# Substitutions in a nanobody against ferrous iron transport protein A

The target was ferrous iron transport protein A from Eubacteriales.

Target sequence: MMPLTVAGVGVASTIKKIGGKEETRKFLENLGFVVGGTVTVVSEIGGNMIVNVKDSRVAIGKDMANKIMV

Starting nanobody, numbered sequentially along the chain: AVQLQASGGGFVQPGGSLRLSCAASGFTSSLYAMGWFRQAPGKEREFVSYINIALGATYYADSVKGRFTISRDNSKNTVYLQMNSLRAEDTATYYCAKMDAIGLPTDPSNYPYWGQGTQVTVSS

The predicted pose of the binder on its target:
């Protein structure tokens, strides 16, 4: 199990756990980051990552991405 | 430069409705989110609502759930806050803000860009 921030670019991963406080977990789950869901890192730019989740691309900050365990 | 223009504030009686708009410009990416915050005199700025533009996902403060609805028109880079069943405690200056990458929506420090406020006054 590793945070999304260290997953390889282009590698589809299954979300195993959402870390952080309850507010953070509920927020990420509301956006579509759910246990059993798939996420792929598309690119990394500075302190942000571009990821594909639920067939959509989104920009996510590395602090938030560190809460997503794959 | 990123510019945010908030509008639609005004005076309304309790139980009334208003629709706020926030027009955004000065960028080309659709990978962003918009938030609404409000501040009443003598109080701290508080989170109201959030929408992720790419996902269409929304998030609300508990105090406004069921009464306020955030929506978007991506063709105009504009978000709206429909405020229904307004109460005196909703009286505040309302600010829109833009976030480039997903961070916790309730923390104002995650929003590098802010519009000028629009006043909402709910009074008998």
């Amino acid at each position: 199990m590793m945070p999304l921030t260290v997953a390889g670019v282009g590698v589809a991963s299954t979300i195993k756990k959402i870390g952080g406080k309850e507010e953070t977990r509920k927020f990420l789950e509301n956006l579509g980051f759910v246990v059993g869901g798939t996420v792929t890192v598309v690119s990394e730019i500075g302190g942000n990552m571009i990821v594909n989740v639920k067939d959509s691309r989104v920009a996510i900050g590395k602090d938030m991405a560190n809460k997503i365990m794959v | 430069a990123v510019q945010l223009q908030a509008s639609g504030g005004g005076f309304v009686q309790p139980g009334g409705s208003l629709r706020l708009s926030c027009a955004a410009s000065g960028f080309t990416s659709s990978l962003y989110a918009m938030g609404w915050f409000r501040q009443a005199p003598g109080k701290e700025r508080e989170f109201v609502s959030y929408i992720n533009i790419a996902l269409g996902a929304t998030y609300y403060a508990d105090s406004v759930k069921g009464r306020f609805t955030i929506s978007r028109d991506n063709s105009k880079n504009t978000v709206y806050l429909q405020m229904n069943s307004l109460r005196a405690e909703d009286t505040a200056t309302y600010y829109c803000a833009k976030m480039d990458a997903i961070g916790l929506p309730t923390d104002p420090s995650n929003y590098p860009y802010w519009g000028q406020g629009t006043q909402v006054t709910v009074s008998s």

All structures and outcomes described here came from computation, and none was measured experimentally.

## 1. Asn52→Asp

The binder's Asn52, in CDR2, only grazed target Leu31 and Val58. Replacing it with aspartate was predicted to weaken binding relative to the starting design. The contacts stayed marginal, so the likely cost was placing a charge beside two hydrophobic side chains.

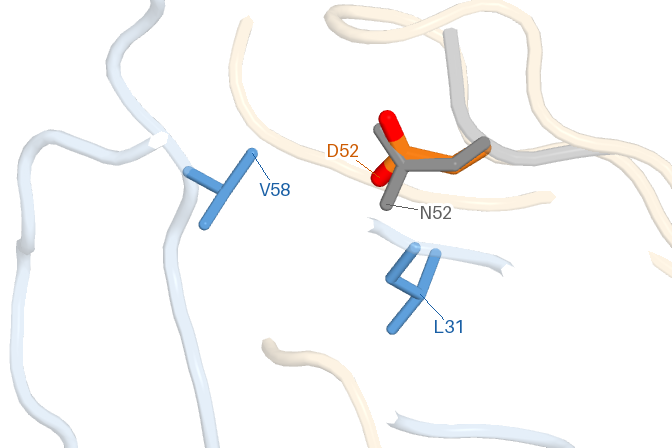
Asn52→Asp is shown with the old side chain in gray, the new one in orange, and target Leu31 and Val58 in blue. Throughout, dashed lines are the polar contacts of just the one model drawn; the text follows the consensus of the predictions, so the two can differ.

## 2. Leu31→Glu and Tyr50→Leu

The binder's own Leu31, in CDR1, rested against target Ile50 and Arg57, while its Tyr50, in CDR2, lay against target Phe27. Together the substitutions were predicted to impair binding. Glu31 made no lasting contact, although Leu50 still met target Phe27 and binder Asn52 settled against target Leu31. Either the lost CDR1 packing or the missing aromatic ring could have been responsible.

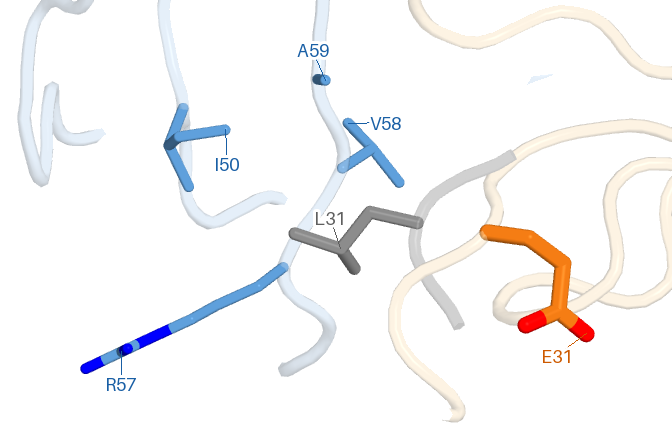
Binder Leu31→Glu appears with target Ile50, Arg57, Val58 and Ala59.

## 3. Tyr50→Ala and Pro105→Ala

Binder Tyr50 and Pro105, the latter in CDR3, both leaned on Phe27 in a target helix. The double substitution was predicted to weaken binding greatly. No reliable bound arrangement emerged, perhaps because two methyl groups could not cover the phenylalanine as two rings had.

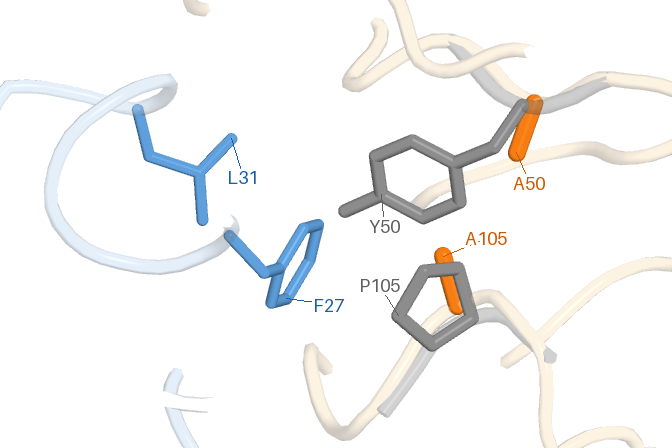
Tyr50→Ala and Pro105→Ala are overlaid on the earlier pose, beside target Phe27 and Leu31.

## 4. Ile53→Ser

Ile53, in the binder's CDR2, had no persistent contact with the target. Serine here was predicted to improve binding, and this mutant became the best design so far.

Ser53 also stayed clear of the target, but the backbones of binder Ala54 and Leu55 gained hydrogen bonds to target Ser56 and Lys54, respectively. Binder Asn52 now packed against target Leu31, while binder Leu31 lost target Ile50 and binder Tyr59 lost target Phe27. The smaller, polar residue may have acted indirectly, letting the loop settle differently.

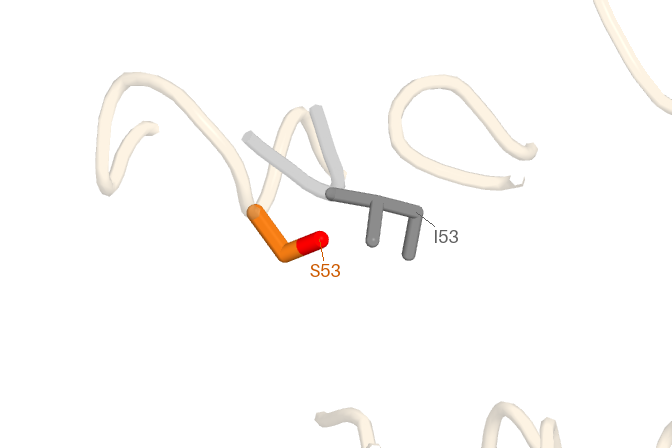
Ile53→Ser is shown with the old binder superimposed on the new pose.

## 5. Ala54→Asn

Binder Ala54 hydrogen-bonded to target Ser56 through its backbone. Compared with the Ser53 design, asparagine was predicted to impair binding. Asn54 kept that bond and added one to the backbone of target Arg57, but binder Asn52 lost its packing on target Leu31. The extra bond may not have repaid that loss and the cost of stripping water from an amide.

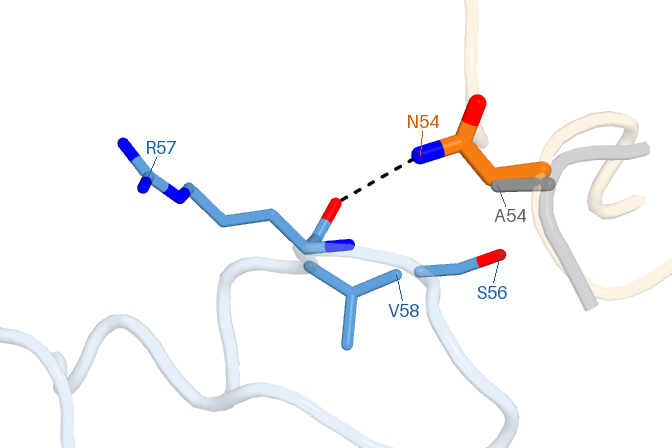
Ala54→Asn is drawn beside target Ser56, Arg57 and Val58.

## 6. Ile102→Phe

Binder Ile102, in CDR3, nestled among target Phe27, Leu31, Val58, Ala59 and Ile60, and formed main-chain hydrogen bonds with the backbone of target Ala59 and Gly61. Phenylalanine was predicted to impair binding severely. The mutant could not be placed with confidence, suggesting that a rigid ring did not fit this space between helix and strand.

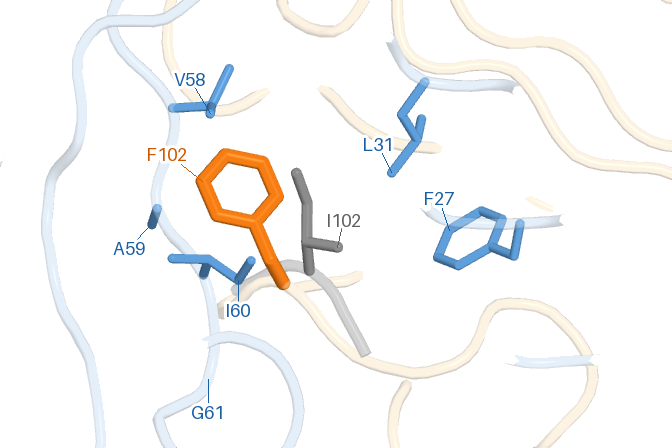
Ile102→Phe is laid onto the earlier pose, among target Phe27, Leu31 and Val58 through Gly61.

## 7. Leu55→Glu

In CDR2, binder Leu55 touched target Leu31, Val53 and Val58, besides bonding to target Lys54 through its backbone. The prediction for glutamate was much weaker binding. No dependable complex was obtained, plausibly because burying a carboxylate among nonpolar side chains is costly.

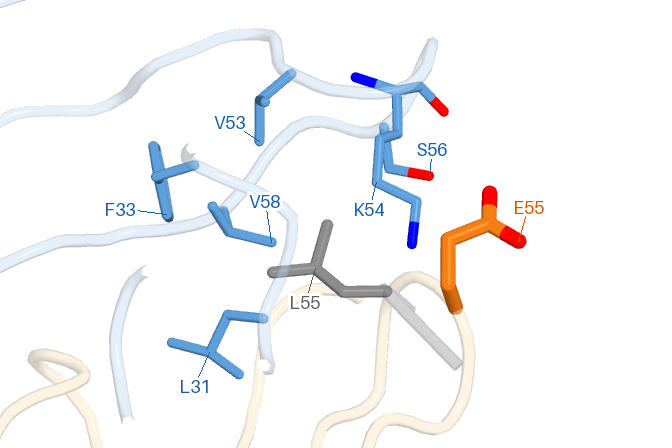
Leu55→Glu is overlaid on the earlier pose, near target Leu31, Phe33, Val53 and Val58.

## 8. Ala54→Gly and Leu104→Pro

Binder Ala54 supplied the backbone bond to target Ser56, and Leu104, in CDR3, lay against target Glu23 and Phe27. This pair was predicted to weaken binding sharply, leaving the bound geometry uncertain. Glycine loosens a backbone and proline restricts it, so either could have disturbed its loop.

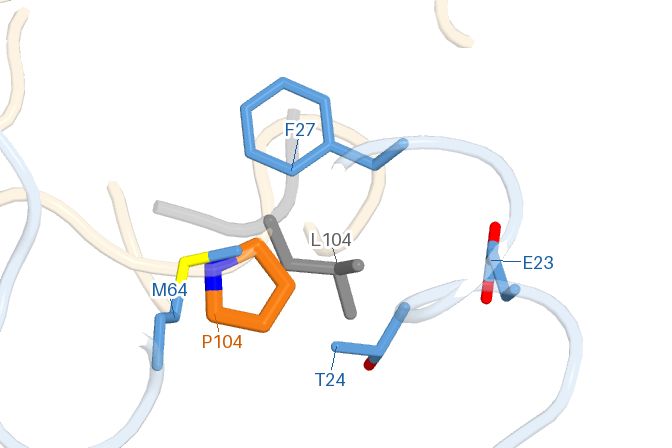
Leu104→Pro appears with target Glu23, Thr24, Phe27 and Met64.

## 9. Leu104→Val

This mutant changed only binder Leu104, the neighbor of target Glu23 and Phe27. Valine was predicted to impair binding greatly. It merely brushed target Thr24 and Met64, and the earlier packing was gone. Hydrophobicity alone was apparently insufficient without leucine's reach and shape.

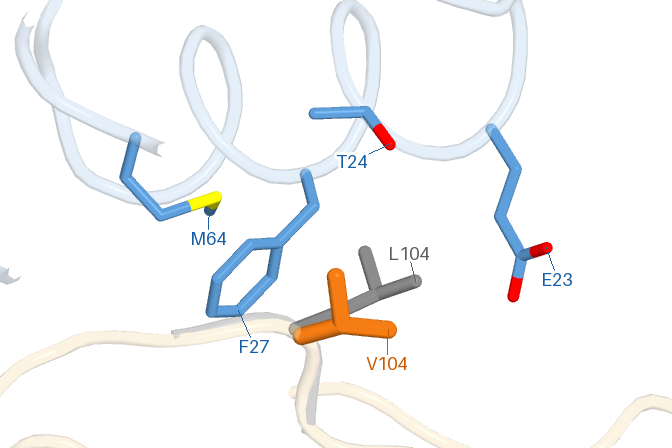
Leu104→Val is shown near target Glu23, Thr24, Phe27 and Met64.

## 10. Leu55→Val

Valine next replaced binder Leu55, which sat against target Leu31, Val53 and Val58. Binding was predicted to weaken markedly, and no trustworthy placement was found. Taken with the glutamate mutant, this suggested that the patch needed a side chain both nonpolar and long enough to reach it.

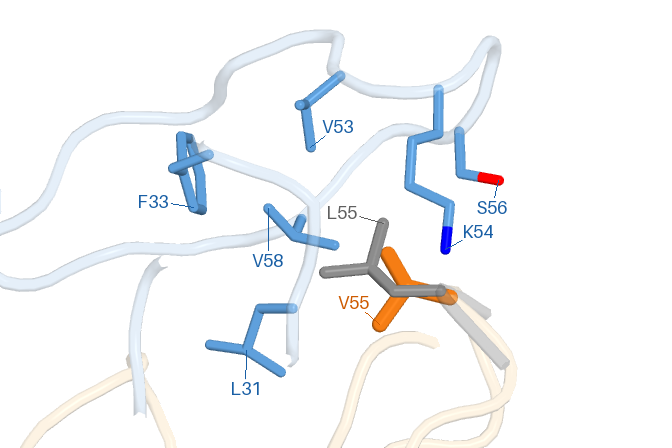
Leu55→Val is drawn with target Leu31, Phe33, Val53 and Val58.

## 11. Gly103→Val and Pro105→Asn

In the binder's CDR3, Gly103 skimmed target Phe27 and Met64, while Pro105 pressed on that same phenylalanine. Changing both was predicted to impair binding heavily. There was no reliable complex to inspect, but a branched valine might have crowded the loop, or losing proline might have removed packing and rigidity.

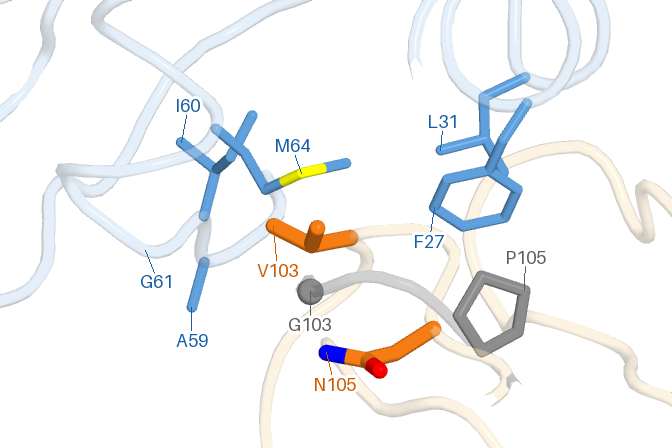
Gly103→Val and Pro105→Asn are superimposed on the earlier pose, near target Phe27, Gly61 and Met64.

## 12. Thr58→Tyr and Ile102→Trp

Binder Thr58, in CDR2, had only glancing contact with target Asn30, whereas Ile102 occupied the hydrophobic space between target helix and strand. These substitutions were predicted to weaken binding drastically, and no clear docking arrangement remained. Crowding by tryptophan would agree with the phenylalanine mutant, though tyrosine may also have contributed.

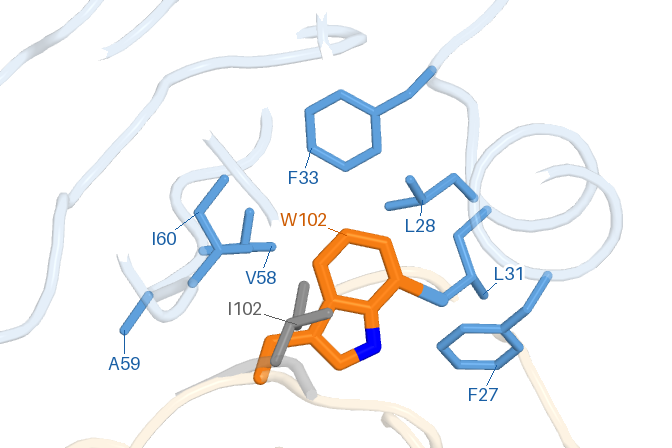
Ile102→Trp appears among target Phe27, Leu28, Leu31, Phe33, Val58 and Ile60.

## 13. Tyr50→Val and Leu104→Tyr

Binder Tyr50 and Leu104 both contacted target Phe27, with Leu104 also reaching target Glu23. Far weaker binding was predicted for this mutant, whose position on the target was unresolved. Shrinking one side chain and enlarging the other may have spoiled the fit around the helix, but their effects could not be separated.

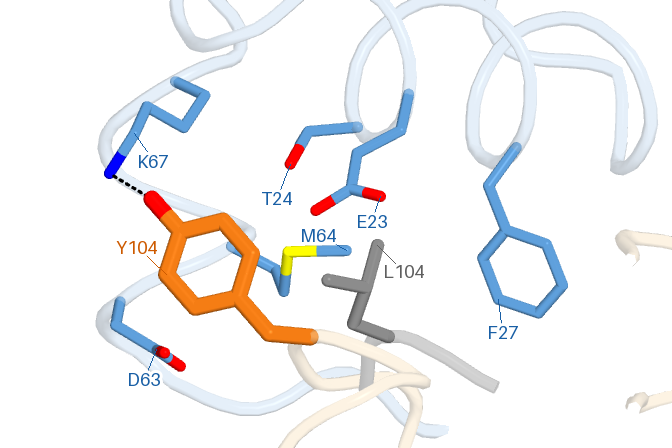
Leu104→Tyr is shown with target Glu23, Thr24, Phe27, Asp63, Met64 and Lys67.

## 14. Asn52→His

In the best design so far, still the Ser53 mutant, binder Asn52 rested on target Leu31. Histidine was predicted to strengthen binding and was carried forward. His52 packed against both Leu31 and Val58 of the target. Its larger, usually neutral ring probably covered this hydrophobic surface better than asparagine or the charged aspartate could.

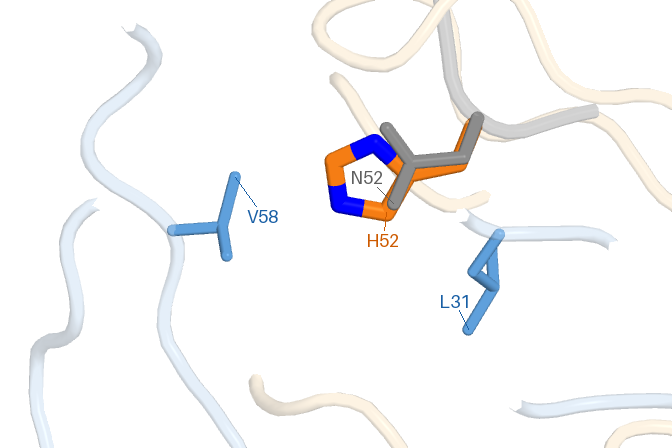
Asn52→His is drawn beside target Leu31 and Val58.

## 15. Met99→Gln and Gly103→Gln

Within the binder's CDR3, Met99 had no stable target contact and Gly103 only just reached target Phe27 and Met64. The two glutamines were predicted to improve binding greatly over the His52 design, and both were kept.

Gln103 hydrogen-bonded to target Asp63, binder Leu104 gained packing against target Met64, and Gln99 remained without a steady partner. Unlike valine, glutamine is unbranched near the backbone and carries a polar tip, which may have suited position 103. No mutant isolated either substitution, however, so an indirect contribution from Gln99 remained possible.

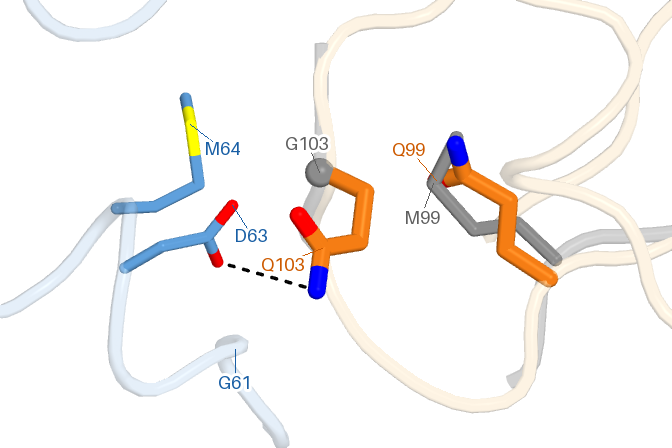
Met99→Gln and Gly103→Gln appear with target Gly61, Asp63 and Met64.

## 16. Tyr50→Pro and Thr106→Leu

Binder Tyr50 lay against target Phe27, and Thr106, in CDR3, hydrogen-bonded to target Glu23. Substituting both was predicted to impair binding severely, and neither change was retained. No convincing complex emerged. Proline could have distorted the backbone while removing an aromatic contact, and leucine lacked a hydroxyl to offer the glutamate.

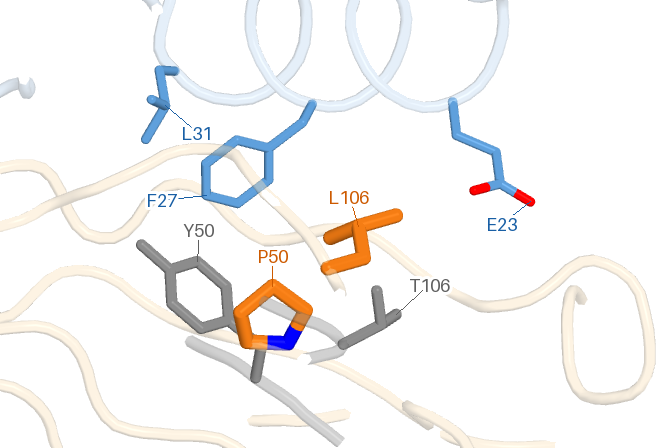
Tyr50→Pro and Thr106→Leu are shown near target Glu23, Phe27 and Leu31.

## What the predictions favored

The best design overall carried Asn52→His, Ile53→Ser, Met99→Gln and Gly103→Gln. Together these were predicted to strengthen binding greatly over the start, with a confidently modelled interface.

Final sequence: AVQLQASGGGFVQPGGSLRLSCAASGFTSSLYAMGWFRQAPGKEREFVSYIHSALGATYYADSVKGRFTISRDNSKNTVYLQMNSLRAEDTATYYCAKQDAIQLPTDPSNYPYWGQGTQVTVSS

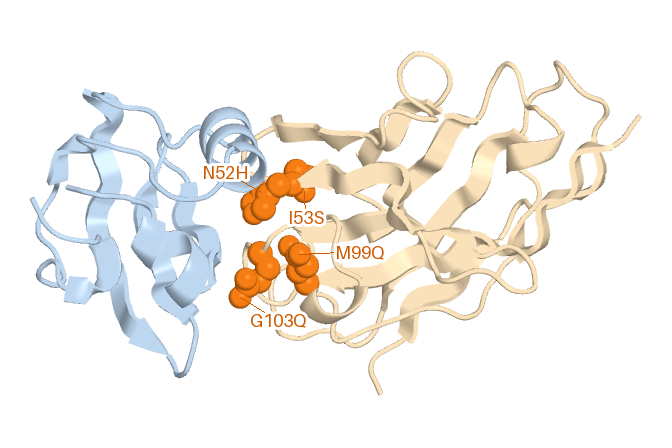
The whole final complex shows the target in pale blue, the binder in pale orange, and side chains differing from the start as orange spheres.

The predictions favored closely fitted aliphatic side chains at the binder's core: Ile102 between helix and strand, backbone-bonded to target Ala59 and Gly61; Leu55 on target Leu31, Val53 and Val58; and Leu104 against target Glu23, Thr24, Phe27 and Met64. Binder His52 extended the coverage of this largely hydrophobic surface. The rings of binder Tyr50 and Pro105 covered target Phe27, though neither was changed alone.

Around that core, the favored design had polar side chains, Gln103 and Thr106, meeting target Asp63 and Glu23. It also had small residues at binder positions 53 and 54, with CDR2 backbone bonds to target Asn30, Lys54 and Ser56. The predictions argued against negative charge at binder positions 52 and 55, aromatic bulk at 102, and shortening the leucine at either 55 or 104.